The binder covers a patch of its target built from two neighbouring helices and the loops leading into them. Aromatic rings line the middle, and acidic side chains crowd one helix. The target is an Fe-S oxidoreductase from an unclassified Sulfuricurvum, possibly a single domain of it.

Target sequence: MQTVIPATATTPKITIDKSRNFFSFEGESFPEDVKAFFDPIMSPIESHLRSLNDSQVTFEFFLTYFNSASTKVFFNLFTLLEDVSEFNLINVDWKFHAEDDTAEEFGREFQEDLSNVNFNFVAI

The binder is a 65-residue miniprotein.

Starting binder: QNIEPEEFRKLLEKMDLKDIVEIKNLVKNSGLEEGYKQRLLKAAKEVIAEKFKQIKREVFGEDYQ

Backbone model:
Amino acid sequence: MQTVIPATATTPKITIDKSRNFFSFEGESFPEDVKAFFDPIMSPIESHLRSLNDSQVTFEFFLTYFNSASTKVFFNLFTLLEDVSEFNLINVDWKFHAEDDTAEEFGREFQEDLSNVNFNFVAI
Amino acid sequence: QNIEPEEFRKLLEKMDLKDIVEIKNLVKNSGLEEGYKQRLLKAAKEVIAEKFKQIKREVFGEDYQ
């Protein structure tokens, strides 16, 4: 069963497909209350990922603007992905508009501390 | 009246990451003189990089540089 949380002016579109191990975050992220928005989303994702073994998981990100508080959420998510990569094949597709050097640089910064996650840069 | 790049940097340093990126994009798409535009863009890129390092220190602890 796929769950889609629609984008708003301040929050991304989020797709959660546990049956296919596919998760995506698209758009902008500067919610007024970052914890209230993200906690109900991230907790089920964490529980699902920690239950997996010998599985392939794909995360797709296409983010144009995000605030400092959302950046912390994404760092914590990437740390979780590194943790579970010990037991699973974890792929991250970091998508960005080809002319958006800032978005590409953010992806490079998130990748910097990941050693066992397959982090792919996709210029569009 | 054109702001000096160092003064521009100081203004950006007080802002959240999202707002800095928005201003950088406005400068990039502006009609400003190209040499001056590139100096402002350089300042913005440097502030963004420093903000990202600050966020990493907050998430991973002070020994992360």

On the target, F66, F75 and F106 supply much of the greasy surface. D101, E105, E109, E112 and D113 supply negative charge, and K72 is a lone positive spot. The binder meets this patch with its second helix (around L17 to K28), its third helix (around I48 to F60) and D16 in the loop before helix 2.

Structures and binding changes here are all computed by a structure prediction model, not measured. Each round alters the best design so far, the parent, and only a variant predicted to bind better replaces it.

## Round 1: positions 56, 59 and 64

The changes are K56N, V59A and Y64H. In the parent, K56 lies against F75 and forms salt bridges with E109 and E112, V59 covers K72 and F75, and Y64 hydrogen-bonds to D113. Does K56N + V59A + Y64H disrupt the binder's association with the target?

Yes, the model predicts a severe disruption. N56 still meets F75 and hydrogen-bonds to D113, but both salt bridges are gone. A59 has only faint contact, and H64 has none that lasts. The likely reason is lost charge pairing and lost greasy surface, though the three changes can't be separated.

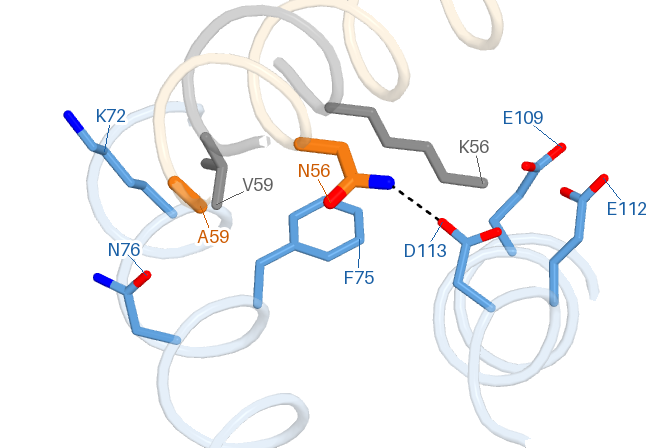
K56N and V59A near K72, F75, N76, E109, E112 and D113, with old side chains gray, new ones orange and target residues blue. Throughout, dashed lines are the polar contacts of just the one model drawn; the text follows the consensus of the predictions, so the two can differ.

## Round 2: position 62

E62 sits in the loop after helix 3 and has no lasting contact with the target. E62D shortens the side chain and keeps its negative charge. Is this binder a worse binder after E62D than the parent is?

No, it is predicted to bind about the same. D62 doesn't touch the target either, so a small change away from the interface plausibly matters little. The parent stays as it is.

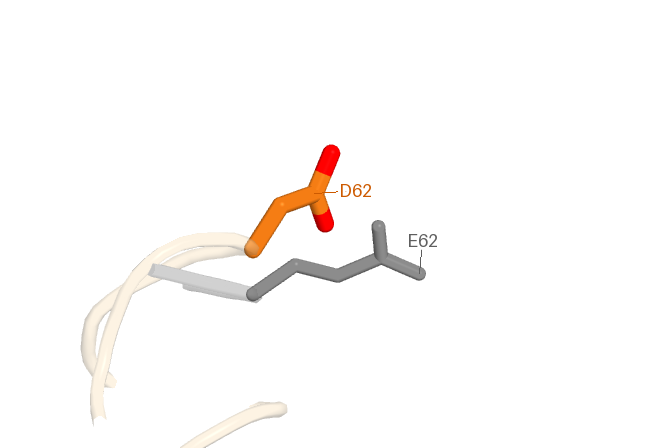
E62D, with no target residue close enough to be drawn.

## Round 3: positions 16 and 45

D16 sits against N67 and hydrogen-bonds to both the side chain and the backbone of S68. K45, on helix 3, has no steady contact. The changes are D16H and K45D. True or false: together they make the binder a weaker binder of the target.

True, much weaker by prediction. The model no longer places the binder with confidence, so no new contacts can be read. Losing the aspartate's negative, hydrogen-bonding group next to S68 is a plausible cause, but K45D also reverses a charge and can't be ruled out.

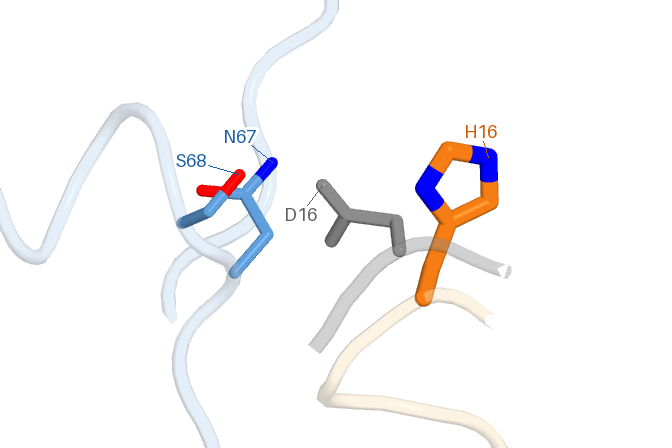
D16H beside target residues N67 and S68.

## Round 4: positions 28, 48 and 59

K28 hydrogen-bonds to the backbone of E99, I48 touches F106, and V59 covers K72 and F75. The changes are K28W, I48L and V59P. Is the K28W + I48L + V59P variant a stronger binder?

No, it is predicted to be a weaker one. L48 keeps F106, but W28 and P59 find no lasting partner. Nearby, E58 trades its salt bridge with K72 for a backbone hydrogen bond to the same residue. Proline fits poorly within a helix, which may contribute, but the trio leaves the blame shared.

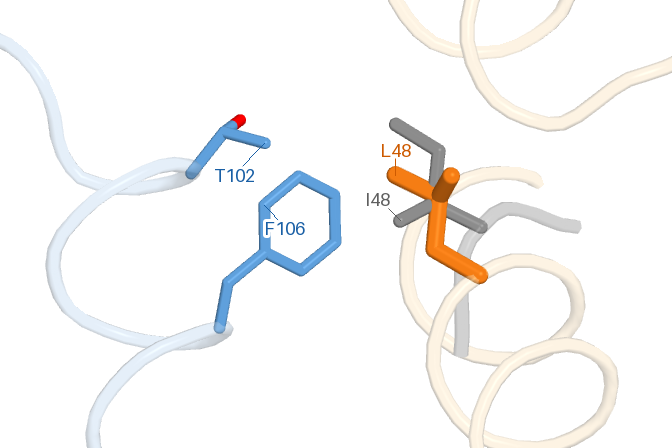
I48L near target residues T102 and F106.

## Round 5: positions 16, 17 and 21

Three neighbours change at once: D16Y, L17R and V21R. D16 holds S68, L17 rests on F66 and F106, and V21 touches Y65, T102 and F106. Is this combination tolerated without loss of affinity?

No, a large loss of affinity is predicted, and the model can't settle on a binding arrangement. Two greasy side chains that met aromatic rings are now charged, which probably costs contact there. The loss of D16 may matter as well.

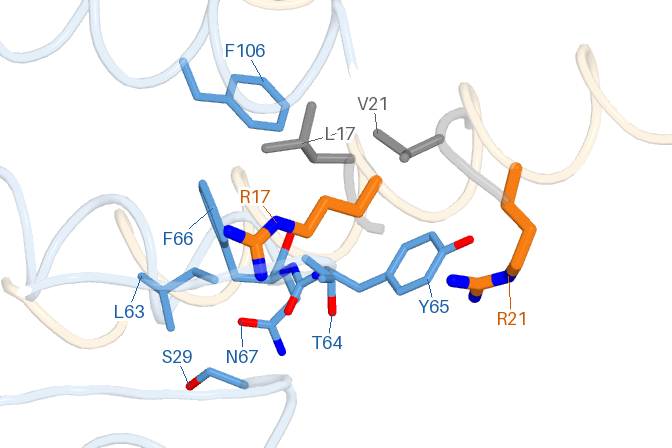
L17R and V21R, with the variant laid onto the earlier design's pose, near S29, L63, T64, Y65, F66, N67 and F106.

## Round 6: positions 17, 22 and 48

The changes are L17T, E22R and I48S. L17 covers F66 and F106, E22 lies against Y65, and I48 touches F106. Does L17T + E22R + I48S disrupt association with the target?

Yes, and the predicted disruption is large. No reliable interface emerges to compare. Two of the changes put small polar side chains where greasy ones faced F106, a likely weakness, while E22R reverses a charge at the same time.

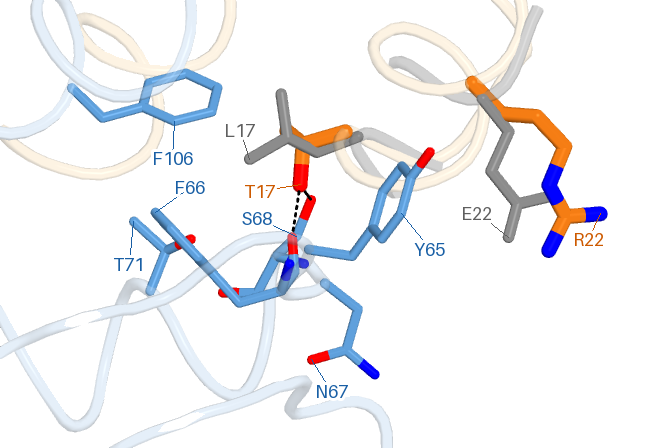
L17T and E22R near Y65, F66, N67, S68, T71 and F106.

## Round 7: positions 18 and 48

K18 touches F30 and N67, and I48 touches F106. The changes are K18Y and I48L. Is this binder a worse binder after K18Y + I48L than the parent is?

No, it is predicted to bind better, and both changes are carried forward. The binder shifts on the surface. Y18 now meets T64, Y65, F66, T102 and F106, and hydrogen-bonds to the backbone of T64. L48 has no steady contact. K24 moves its salt bridge from D101 to E105, and E22 gains a hydrogen bond to T102. A broad aromatic side chain probably suits this ring-lined area, though the pair was not split.

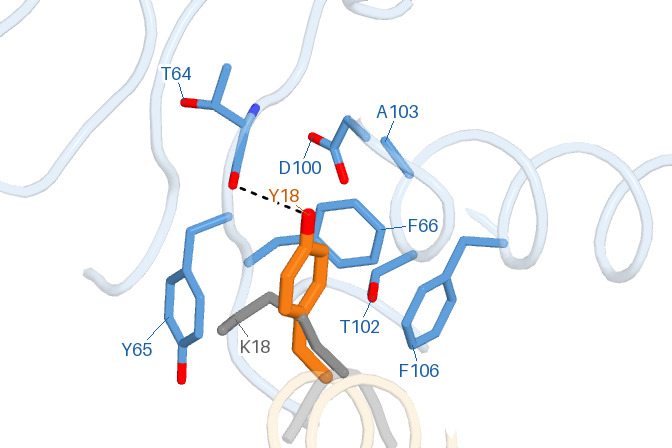
K18Y, with the old binder laid onto the new pose, near T64, Y65, F66, D100, T102, A103 and F106.

## Round 8: positions 22 and 59

E22 now hydrogen-bonds to T102, and V59 rests on F75 and N76. The changes are E22N and V59G. True or false: E22N + V59G makes the binder a weaker binder of the target.

True, it is predicted to become weaker. N22 keeps the bond to T102 and adds contact with it, but G59 only grazes N76. K56, F60 and Y64 also lose some of their contacts with E109 and D113. Glycine's lack of a side chain is the likelier problem, although neither change is tested alone.

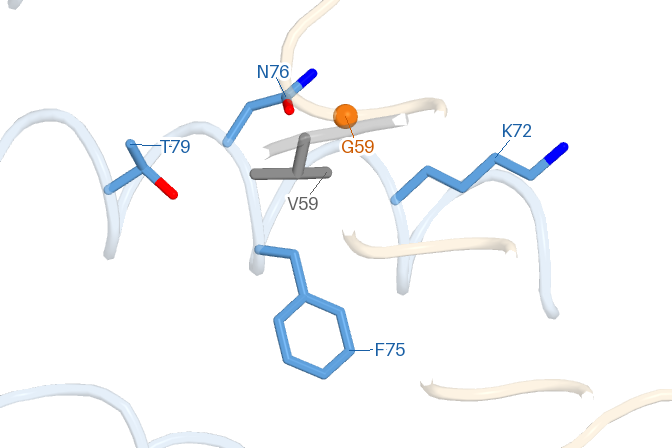
V59G near K72, F75, N76 and T79.

## Round 9: position 25

N25, on helix 2, hydrogen-bonds to T102. N25H puts a ring in its place and is the only change. Is the N25H variant a stronger binder?

Yes, stronger by prediction, and H25 enters the parent. It rests against D101 and T102 and hydrogen-bonds to E105. The larger side chain appears to reach more of this acidic stretch than asparagine does.

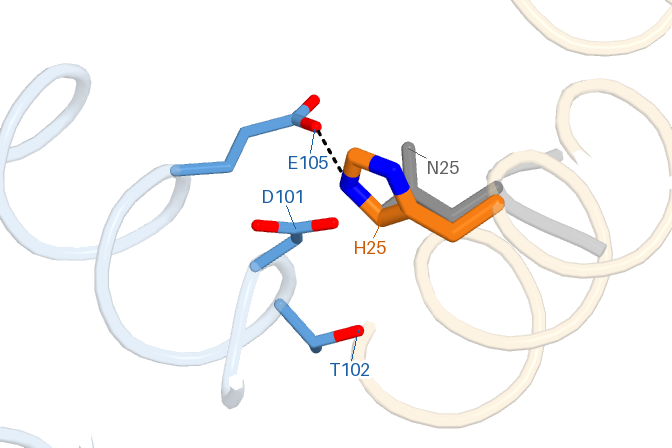
N25H near target residues D101, T102 and E105.

## Round 10: positions 20, 48 and 56

The changes are I20V, L48I and K56R. I20 makes no steady contact and L48 just brushes E105. K56 touches F75 and E109 and pairs with E109, E112 and D113. Is I20V + L48I + K56R tolerated without loss of affinity?

Yes, and the predicted affinity even improves, so all three are carried forward. V20 and I48 behave much as their predecessors did. R56 keeps the contacts with F75 and E109, adds contact with D113, and pairs with both acids, though no longer with E112. Arginine preserves the positive charge these acids favor, but the gain belongs to the set.

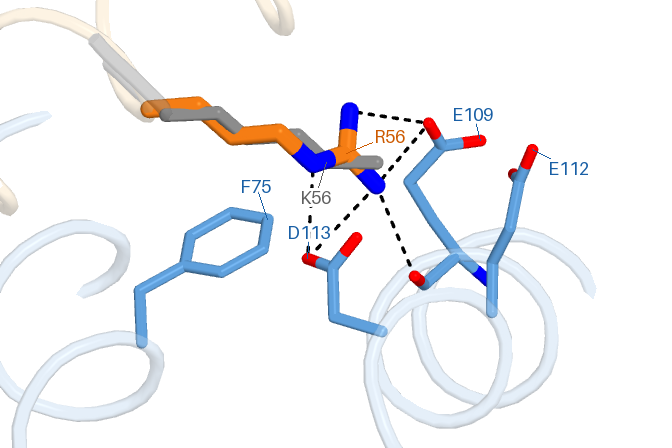
K56R near F75, E109, E112 and D113.

## Round 11: positions 52 and 58

F52 sits among F75, F106 and E109, while E58 forms a salt bridge with K72. The changes are F52K and E58S. Does F52K + E58S disrupt association?

Yes, strongly, according to the prediction. K52 pairs with E109 and D113 and still touches F75, but F106 is lost. S58 makes no steady contact with K72. New salt bridges evidently don't make up for what is removed, perhaps the aromatic contact, the E58 pairing or both.

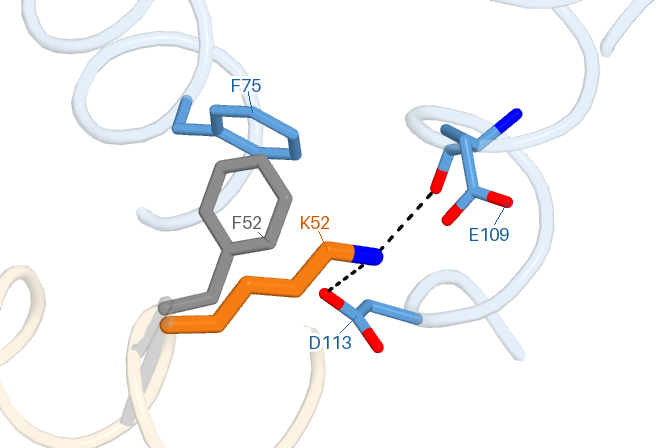
F52K, with the old binder laid onto the new pose, near F75, E109 and D113.

## Round 12: positions 16 and 56

D16 touches N67 and S68 and hydrogen-bonds to S68. R56 lies on F75 and pairs with E109 and D113. The changes are D16H and R56F. Is this binder a worse binder after them than the parent is?

Yes, it is predicted to bind far worse, with no dependable placement. Phenylalanine could still offer a ring to F75, but it has no charge for the acids, a likely handicap. D16H may do as much harm.

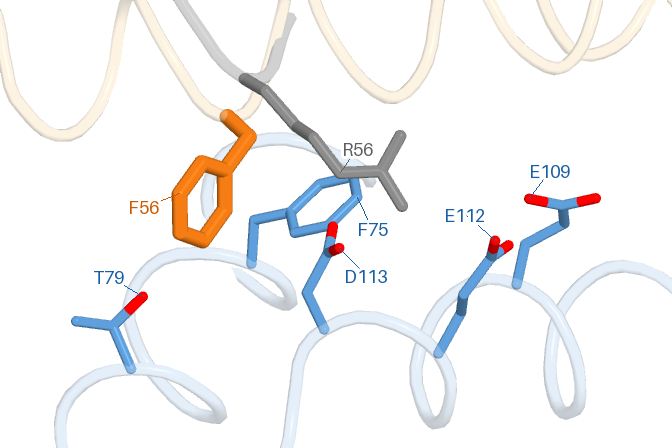
R56F near F75, T79, E109, E112 and D113.

## Round 13: positions 17, 18 and 52

The changes are L17D, Y18Q and F52Y. L17 touches F106, and its backbone hydrogen-bonds to S68. Y18 covers Y65, F66, T102 and F106, and F52 meets F75, F106 and E109. True or false: this trio makes the binder a weaker binder of the target.

True, and by a wide margin in the prediction. The model finds no trustworthy pose. L17D and Y18Q both put polar side chains near aromatic rings, a plausible cause. F52Y is the gentlest swap, but its own effect stays hidden.

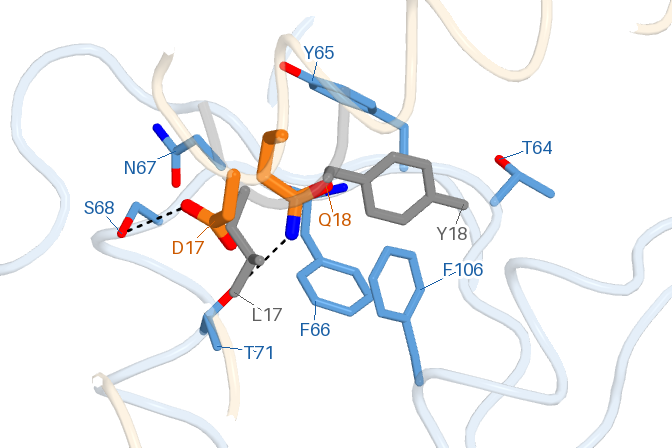
Y18Q and L17D near T64, Y65, F66, N67, S68, T71 and F106.

## Round 14: position 52

F52Q stands alone, replacing the ring that sits among F75, F106 and E109. Is the F52Q variant a stronger binder?

No, it is predicted to be a much weaker one. Q52 touches and hydrogen-bonds to E109 but lets go of both phenylalanines. D19 gains a hydrogen bond to Y65, which doesn't rescue the design. With no other change involved, the loss points to F52 itself, probably to its greasy, aromatic surface.

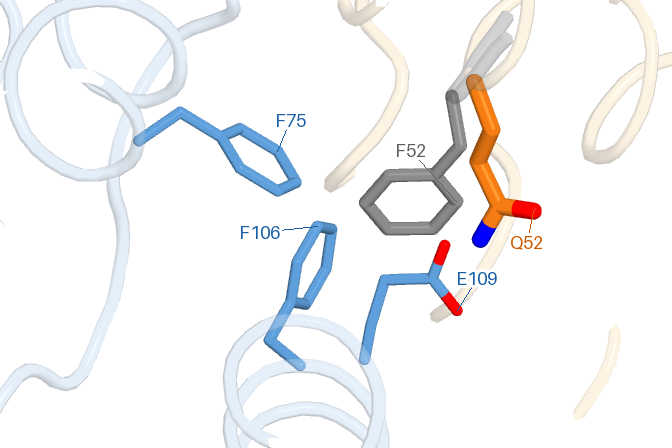
F52Q near target residues F75, F106 and E109.

## Round 15: positions 16, 18 and 22

The changes are D16E, Y18H and E22D. D16 holds S68, Y18 spans Y65, F66, T102 and F106, and E22 hydrogen-bonds to T102 while sitting close to the like-charged D100. Is the set tolerated without loss of affinity?

No, a large loss is predicted, and the binder shifts. E16 barely reaches S68, H18 keeps Y65 but loses F66, T102 and F106, and D22 turns to Y65. K24 goes back to pairing with D101. The smaller ring at position 18 may cover too little, though the shift blurs each change's share.

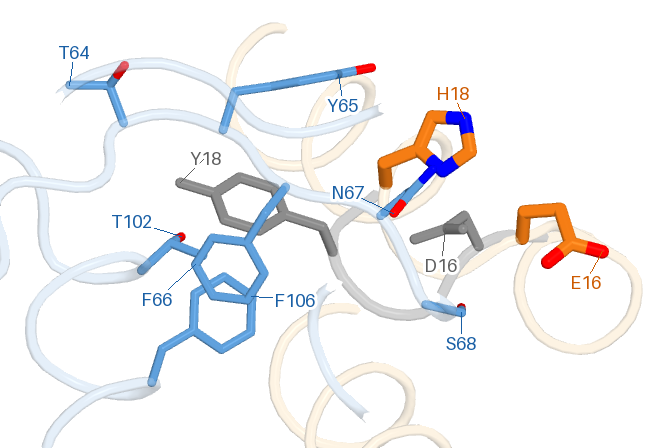
Y18H and D16E near T64, Y65, F66, N67, S68, T102 and F106.

## Round 16: positions 16, 19 and 52

D16 again holds S68, D19 only skims Y65, and F52 sits on F75, F106 and E109. The changes are D16E, D19N and F52W. Does D16E + D19N + F52W disrupt association?

No, association is predicted to be about unaffected, so the parent is kept. E16 retains the hydrogen bonds to S68, N19 gains one to Y65, and W52 adds T71 and F110 to its contacts. Meanwhile E22 loses T102. Tryptophan is also large and aromatic, which may be why position 52 accepts it here.

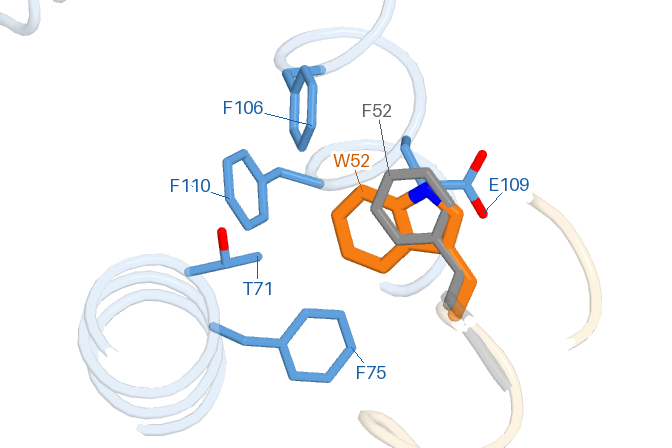
F52W near T71, F75, F106, E109 and F110.

## Round 17: positions 17, 22 and 56

The changes are L17F, E22R and R56D. L17 touches F106, E22 hydrogen-bonds to T102, and R56 pairs with E109 and D113. Is this binder a worse binder after them than the parent is?

Yes, far worse by prediction, with no confident arrangement to inspect. R56D sets a negative charge facing negative residues, so repulsion is a reasonable suspect. The other two changes may add to it.

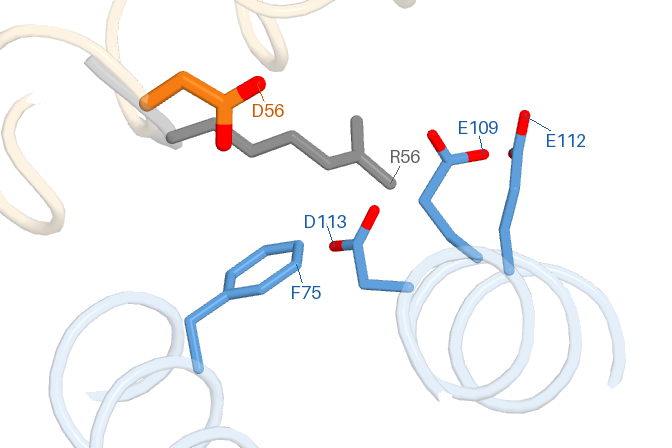
R56D, with the variant laid onto the earlier design's pose, near F75, E109, E112 and D113.

## What this target wants from a binder

The best design is the parent that emerges from round 10. It differs from the start by K18Y, I20V, N25H and K56R, and is predicted to bind far more strongly.

Final binder: QNIEPEEFRKLLEKMDLYDVVEIKHLVKNSGLEEGYKQRLLKAAKEVIAEKFKQIRREVFGEDYQ

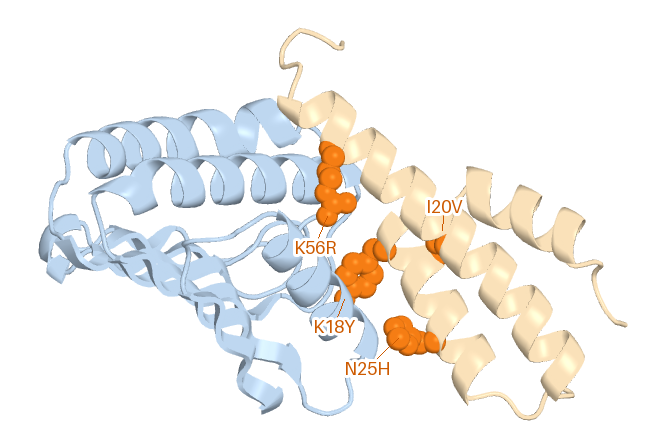
The whole final complex, with the target pale blue, the binder pale orange and the side chains that differ from the start shown as orange spheres.

The predictions favor a large aromatic side chain at position 52, set against F75 and F106. Glutamine alone fails there, and tryptophan holds up in company. Position 18 also seems to want a broad ring, tyrosine, beside Y65, F66 and F106. Histidine and glutamine appear there only in losing sets.

Position 56 calls for a long, positive side chain facing E109 and D113. Asparagine, phenylalanine and aspartate all sit in variants that fare far worse. Histidine at 25 is the clearest single gain, next to D101, T102 and E105.

Position 16 favors an acid that can hold S68. Aspartate does so, and glutamate can in one setting but not in another. Leucine at 17 and valine at 59 are best kept, since every replacement tried comes in a losing set, as does the one loss of E58, the partner of K72. What to avoid is polar or charged side chains against the phenylalanines, and negative charge facing the acidic helix. Where changes came together, these remain leanings rather than rules.